User: The target's only tryptophan sits in a site crowded with arginines. The protein is an HTH araC/xylS-type domain-containing protein from Atopobiaceae, possibly just one domain of it, and the binder is a 90-residue minibinder.

Target: MPGREEVARRAREVLLADLSRHPTIPELARACGTSPTVLKEAFREEFGMPVYQWARRRRMIAAARLLARTDLPVADVARALGYANASKFARAFASCLRMSPTAFRERYRPRAGAGLPRS

Starting binder: MSRLERLFQDAYFYYHIFRDTKPEKVIELLKRTKEVLEELIKTSEDPEKYKKLYKLTDKLLKKLESGDYEGDFDEEFDRVKEKFFKELSQ

Predicted starting complex, target first:
């Protein structure tokens, strides 16, 4: 049987391989060769937070990278991360990162448009 | 949002988004955050919350400067961010 650290790290790898997928706990446990109970306990022990909270934060950070690095509309950023509803995405983003997607882009995208940042 | 909150939030986002291209900016922003916290500890009527935030910020900074951090450091940074906003926004 895989140890708790190995289960947690495998679950992290599965989640990071495609952040647009939102697996249920049973689906993720099956992918990791373990039970839902063991998965939840192992993940919390290893990473200090529940699986869903961790995954949501990682999706929002990935969204932030897209907002800072591309000109994709917010709706397309949401779709890239598996959100069919852009309004739900925007609320999750603001709740998690304390800033709307539009405000985030304005603050962190290089001001020179497609060009290089000054200095 | 306060100057302190903006400094830490900038460090957080630079860490997660730009650390590969601007790693020194993360360190700079955390150092500036510590400087503001030192001022607040000396001048505030409630220095204890700022002392807590200083300790957490200093821990992040020391790990970044030494390079002695591992796969759950992203999560450690996340937890410190939540503590900042809890102590400063409430």
């Amino acid at each position: 049987m895989p140890g708790r650290e190995e289960v947690a790290r495998r679950a992290r790898e599965v989640l990071l391989a495609d952040l647009s997928r939102h697996p249920t706990i049973p689906e993720l446990a099956r992918a990791c060769g373990t039970s839902p109970t063991v998965l939840k306990e192992a993940f919390r022990e290893e990473f200090g937070m529940p699986v869903y909270q961790w995954a949501r934060r990682r999706r929002m950070i990935a969204a932030a990278r897209l907002l800072a690095r591309t000109d994709l509309p917010v709706a397309d950023v949401a779709r890239a991360l598996g959100y069919a509803n852009a309004s739900k995405f925007a609320r999750a983003f603001a709740s998690c990162l304390r800033m709307s997607p539009t405000a985030f882009r304005e603050r962190y995208r290089p001001r020179a448009g497609a060009g290089l940042p000054r200095s | 949002m306060s100057r302190l909150e903006r400094l830490f939030q900038d460090a957080y986002f630079y860490y997660h988004i730009f650390r590969d291209t601007k790693p020194e900016k993360v360190i700079e922003l955390l150092k500036r955050t510590k400087e503001v916290l030192e001022e607040l500890i000396k001048t505030s009527e409630d220095p204890e919350k700022y002392k807590k935030l200083y300790k957490l910020t200093d821990k992040l900074l020391k790990k970044l400067e030494s390079g002695d951090y591992e796969g759950d450091f992203d999560e450690e940074f996340d937890r410190v961010k939540e503590k900042f906003f809890k102590e400063l926004s409430q």

How do they fit together?

Expert: Every structure and binding outcome here is a computational prediction, with nothing measured. The binder's first helix lies against the target's I61, L97, F104 and Y108, while its fourth meets F47, W54, R57 and R58. Each trial is compared with the parent sequence, meaning the best design so far.

User: The first change is I17A. In helix 1, I17 rests against the target's A64, R65 and F104, with a backbone hydrogen bond to R69. True or false: I17A weakens binding.

Expert: True, it is predicted to be far weaker, with no reliable bound arrangement. Alanine is probably too small to fill this hydrophobic space.

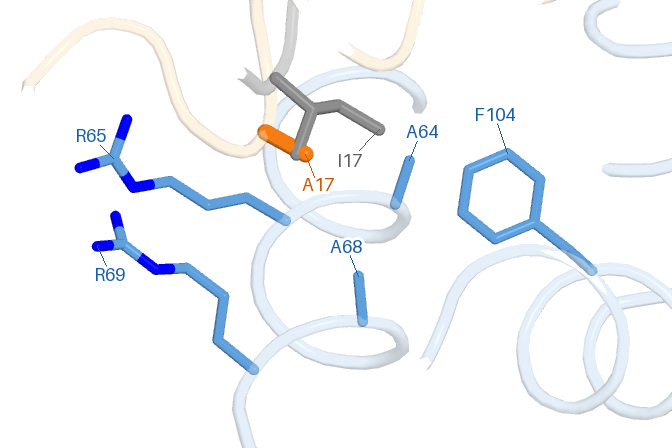
I17A near the target's A64, R65, R69 and F104, with the old side chain gray, the new one orange and target residues blue. Each close-up shows one of several predicted models, with close polar atoms joined by dashes; the description keeps to bonds found in a majority of the models.

User: Does F18L gain or lose affinity? F18, in helix 1, only grazes the target's A68 and Y108.

Expert: Neither, as predicted, so the parent sequence stays. Leucine makes no lasting contact and neighboring contacts shuffle, suggesting that the phenylalanine contributes little here.

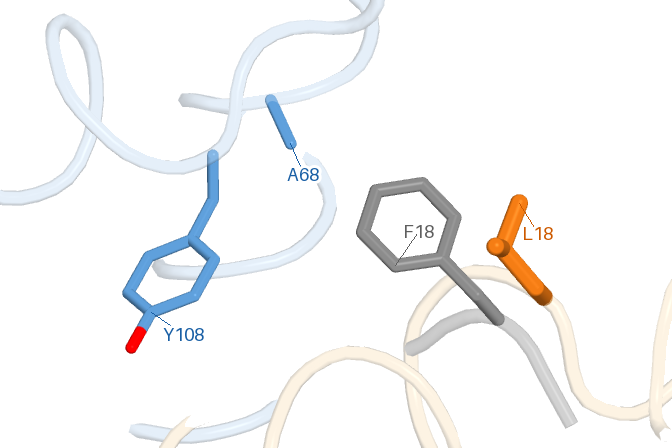
F18L beside the target's A68 and Y108.

User: F13, also in helix 1, nestles against the target's L97, F104 and Y108. Which binds more tightly, F13L or the parent sequence?

Expert: The parent sequence, in the prediction. Leucine keeps F104 and Y108 but loses L97, and new hydrogen bonds elsewhere do not compensate. The larger ring likely spans this patch better.

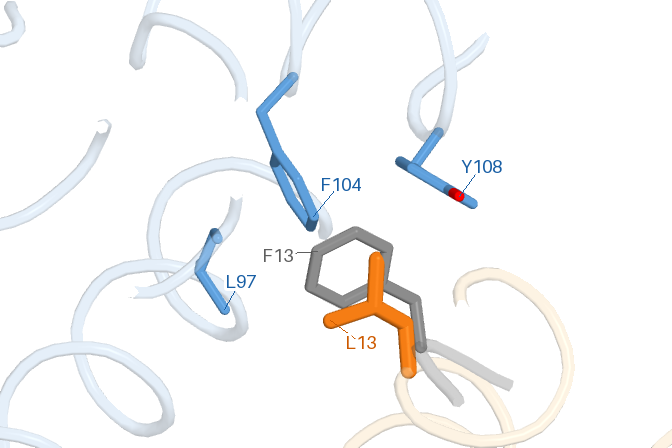
F13L with the target's L97, F104 and Y108.

User: Next come R6K, D10M and E75P together. R6 has no stable contact. D10, in helix 1, forms a salt bridge with the target's R107 and a hydrogen bond to Y108. E75, in helix 4, lies on the target's F47, hydrogen-bonds to W54 and pairs with R58. True or false: this trio weakens binding.

Expert: True, predicted binding is much weaker, and no convincing complex forms. Methionine cannot make a salt bridge and proline can disrupt a helix, but this trial cannot apportion blame.

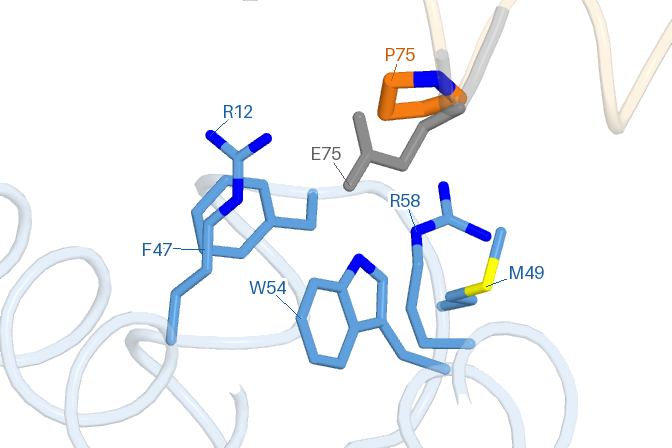
E75P laid onto the earlier design's pose, near the target's F47, W54 and R58.

User: Does D10H alone, replacing that partner of the target's R107 and Y108, gain or lose affinity?

Expert: It loses heavily in the prediction, leaving no dependable pose. Histidine is bulkier and mostly neutral, so the likely cost is the negative charge facing R107.

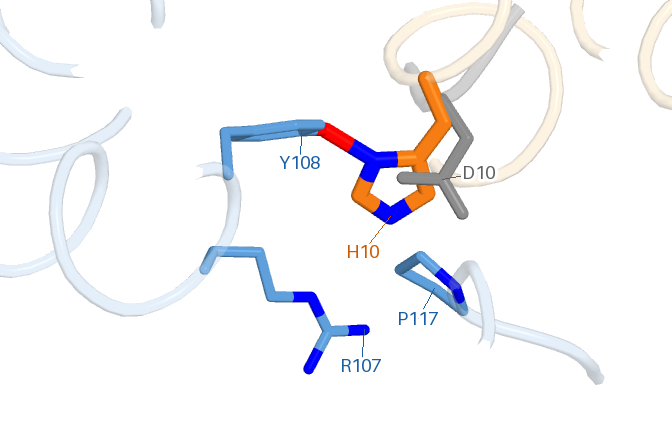
D10H with the target's R107, Y108 and P117.

User: I17L alters the residue against the target's A64, R65 and F104. Which binds more tightly, the variant or the parent sequence?

Expert: The variant is predicted to, and it becomes the parent sequence. Leucine gives up A64 but reaches A68 and Y108, keeping R65, F104 and the backbone bond to R69. Branching farther from the backbone seems to fill the space better than isoleucine or alanine can.

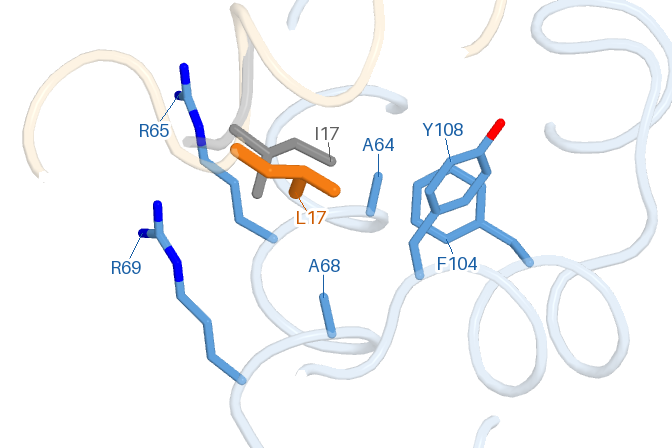
I17L among the target's A64, R65, A68, F104 and Y108.

User: E75 now pairs with the target's R12 and R58, besides touching F47 and hydrogen-bonding to W54. True or false: E75W weakens binding.

Expert: False; predicted binding barely shifts, and the change is not kept. Tryptophan lies on F47 and W54 without the polar bonds, while the binder's D72 picks up R12. Those bonds appear dispensable.

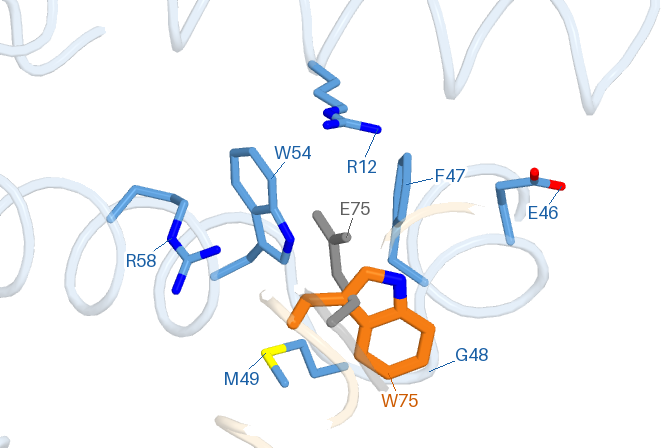
E75W near the target's R12, F47, W54 and R58.

User: K25, in helix 2, touches L116 in the target's tail. Does K25D gain or lose affinity?

Expert: It gains predicted affinity and is carried forward. Aspartate still touches L116, and the binder's L7 and E28 now meet the target's S119 and L116. Swapping positive charge for negative may suit this arginine-rich target, though D25 forms no salt bridge.

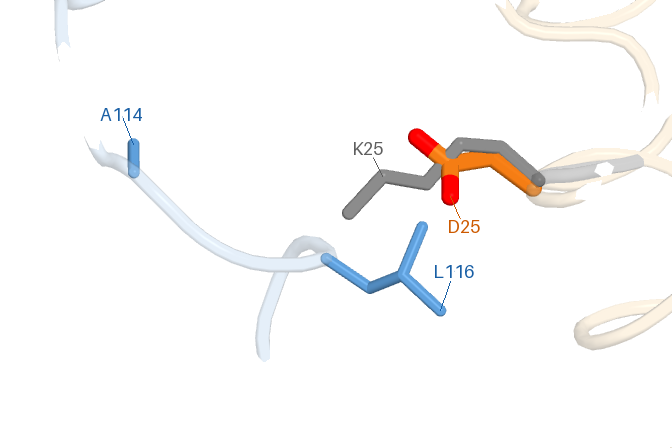
K25D beside the target's A114 and L116.

User: Now H16F, F18Y and K81Y. In helix 1, H16 touches the target's I61 and bonds through its backbone to R65, while F18 now rests on P110. In helix 4, K81 sits near the target's similarly charged R57. Does the variant or the parent sequence bind more tightly?

Expert: The variant has the better predicted binding, and all three changes are kept. F16 retains histidine's contacts. Y18 stays on P110 and hydrogen-bonds to the backbone of the target's Y108. Y81 bonds to the backbone of the target's L97 and lies against R98. New bonds and reduced repulsion could both help, but no single change can claim the credit.

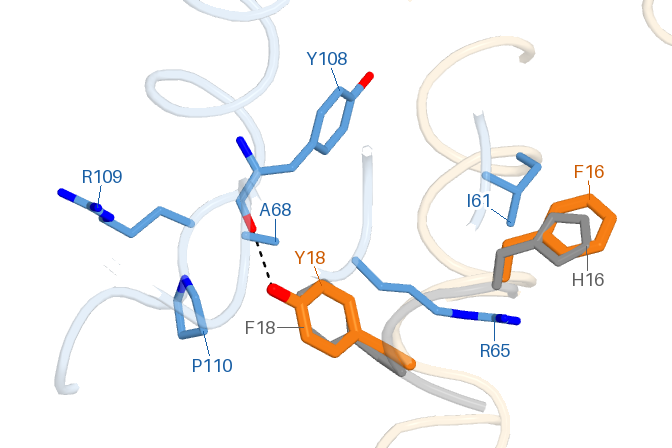
H16F and F18Y with the target's I61, R65, Y108 and P110.

User: Consider L17N, L29V and D74I together. L17 sits against the target's R65, A68, F104 and Y108, L29 in helix 2 touches L116, and D74 in helix 4 brushes R58. True or false: this combination weakens binding.

Expert: True, by a wide predicted margin, with no trustworthy pose. Polar asparagine in a hydrophobic spot is a plausible cause, given the alanine result, but the other changes may contribute.

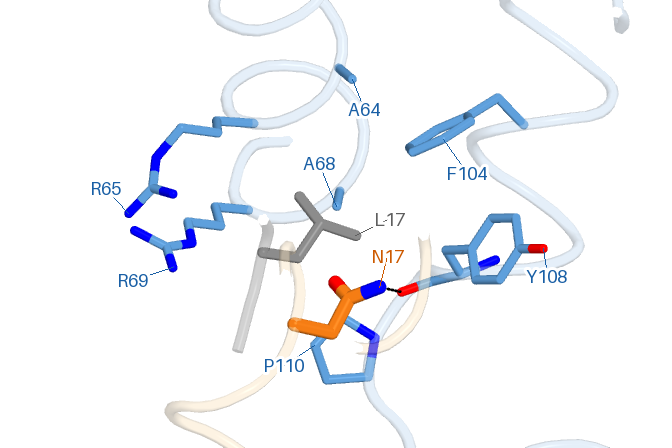
L17N among the target's R65, A68, F104 and Y108.

User: D78, in helix 4, lies against the target's R57 and forms a salt bridge with R58. Does D78E gain or lose affinity?

Expert: It is predicted to lose affinity. Glutamate keeps both contacts, while the binder's Y81 replaces E82 in packing against R57. The extra length may crowd this spot, but the contacts offer no clear explanation.

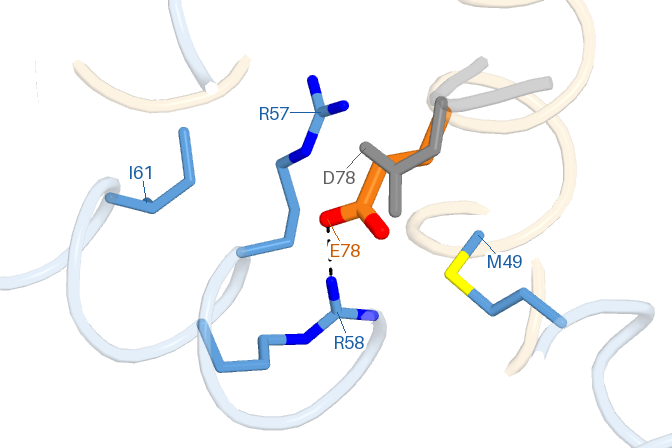
D78E near the target's R57 and R58.

User: F16H restores histidine where F16 meets the target's I61 and R65. Which binds more tightly, this or the parent sequence?

Expert: Neither; they look equivalent in the prediction, and F16 stays. The contacts are unchanged, so the earlier gain probably comes from F18Y, K81Y or both.

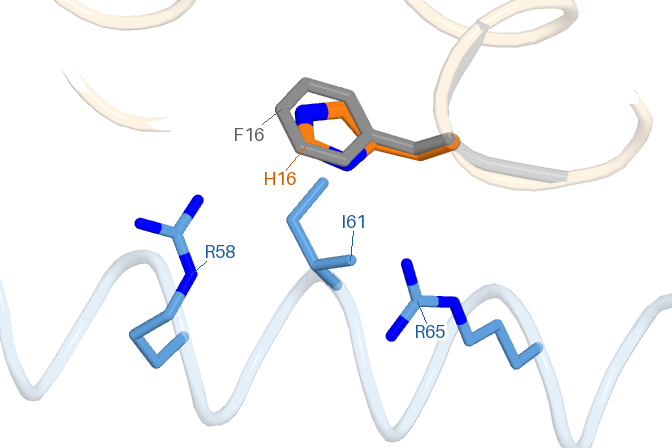
F16H beside the target's I61 and R65.

User: E75V removes the glutamate that contacts the target's R12, F47, W54 and R58. True or false: it weakens binding.

Expert: False; computed binding hardly moves, and E75 stays. Valine touches only F47. As with tryptophan, the position seems tolerant despite glutamate's many contacts.

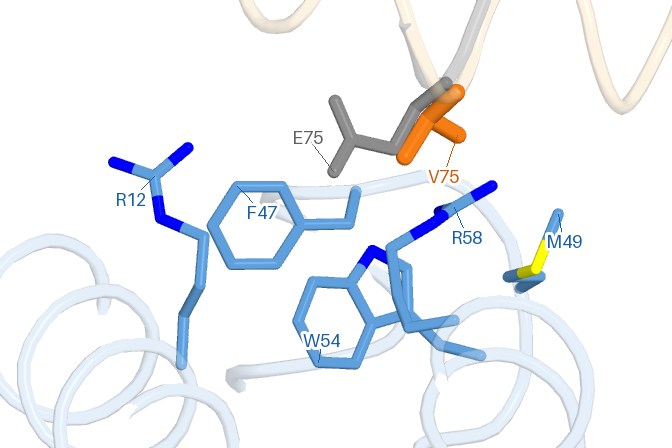
E75V with the target's R12, F47, W54 and R58.

User: E28, in helix 2, leans on the target's L116. Does E28Q gain or lose affinity?

Expert: Neither gain nor loss is predicted, so E28 remains. Glutamine makes the same contact, which presumably depends on shape more than charge.

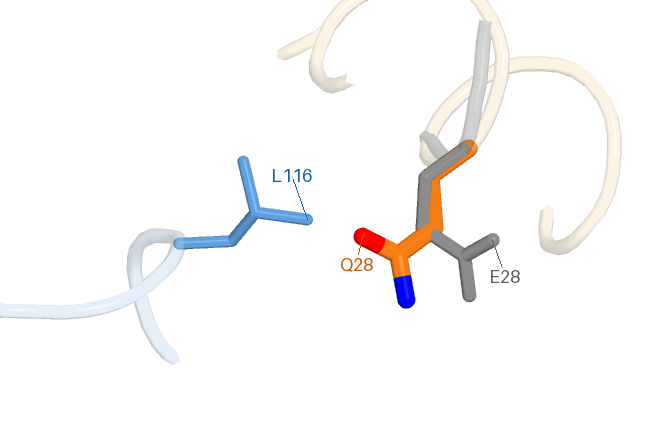
E28Q next to the target's L116.

User: Take F13E, E75Q and F85E together. F13 covers the target's L97, F104 and Y108, E75 sits by F47 and W54, and F85 in helix 4 rests on R98. Which binds more tightly, the variant or the parent sequence?

Expert: The parent sequence is predicted to, by far; the variant finds no credible pose. Burying a charge at position 13 is a likely problem, since even leucine falls short there, but this trial does not isolate it.

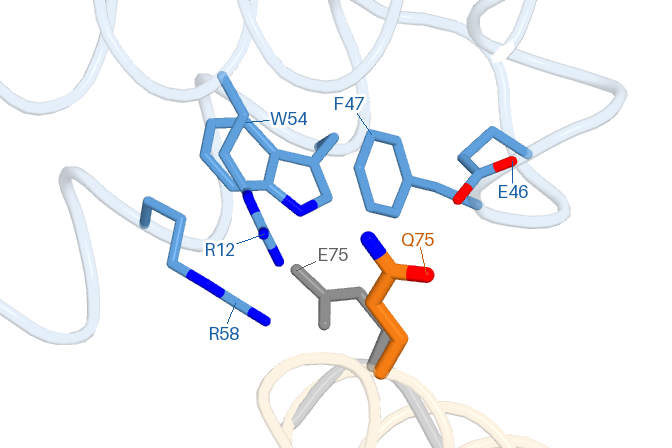
E75Q laid onto the earlier design's pose, near the target's R12, F47, W54 and R58.

User: D78W replaces the aspartate against the target's R57 and R58. True or false: it weakens binding.

Expert: True, the modelled binding is weaker. Tryptophan touches the target's M49, W54, R57 and R58 but forfeits the salt bridge, and the binder's R79 loses its bond to the backbone of the target's F47. The binder's D74 pairs with R58 instead, to no net benefit. Both glutamate and tryptophan may simply be too large.

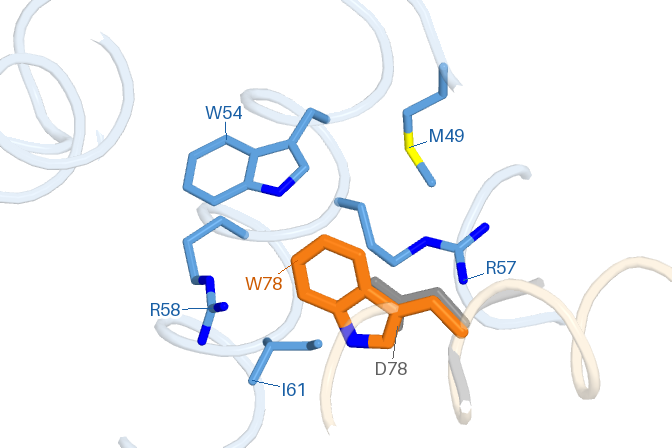
D78W among the target's M49, W54, R57 and R58.

User: Does F85R, replacing the ring on the target's R98, gain or lose affinity?

Expert: It loses predicted affinity. Arginine still touches R98 and bonds to the backbone of the target's C96, but brings positive charge close to R57 and R98. The binder's Y81 also loses its bond to the target's L97. Repulsion likely outweighs the new contacts.

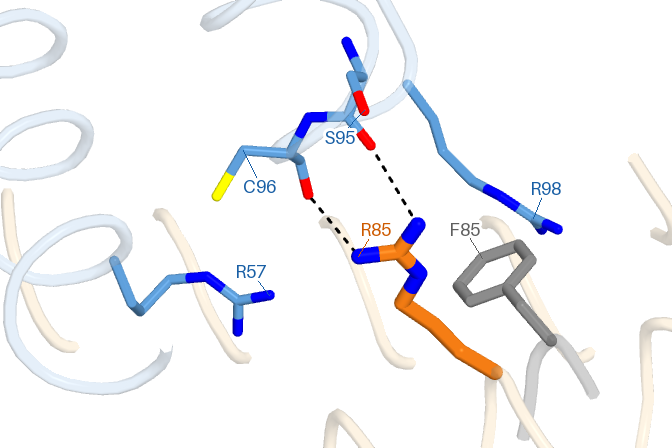
F85R with the target's R57, C96 and R98.

User: Which design is best overall?

Expert: The one carrying H16F, I17L, F18Y, K25D and K81Y. Its predicted binding is far better than the start's, with a confidently modelled interface.

Final binder: MSRLERLFQDAYFYYFLYRDTKPEDVIELLKRTKEVLEELIKTSEDPEKYKKLYKLTDKLLKKLESGDYEGDFDEEFDRVYEKFFKELSQ

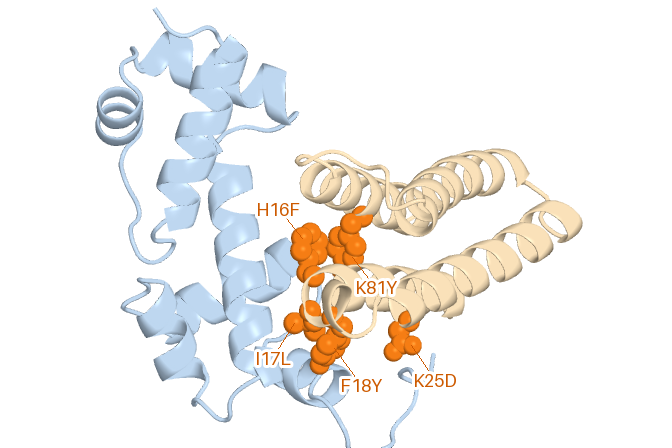
The final complex, with the target pale blue, the binder pale orange and side chains that differ from the start as orange spheres.

User: What does this target want from a binder?

Expert: The predictions favor a hydrophobic center on helix 1, with phenylalanine at 13 and leucine at 17 covering the target's F104 and Y108. Around it, they favor aspartate at 10 facing R107, a short acid at 78 facing R58, and phenylalanine over arginine at 85 against R98. Aspartate is preferred to lysine at 25, and tyrosines at 18 and 81 reach the target's backbone, though their separate worth is unknown. Binder positions 16, 28 and 75 tolerate the single changes tried.

The predictions argue against shrinking 13 or 17, losing the acid at 10, enlarging 78, or adding positive charge near the target's R57 and R98.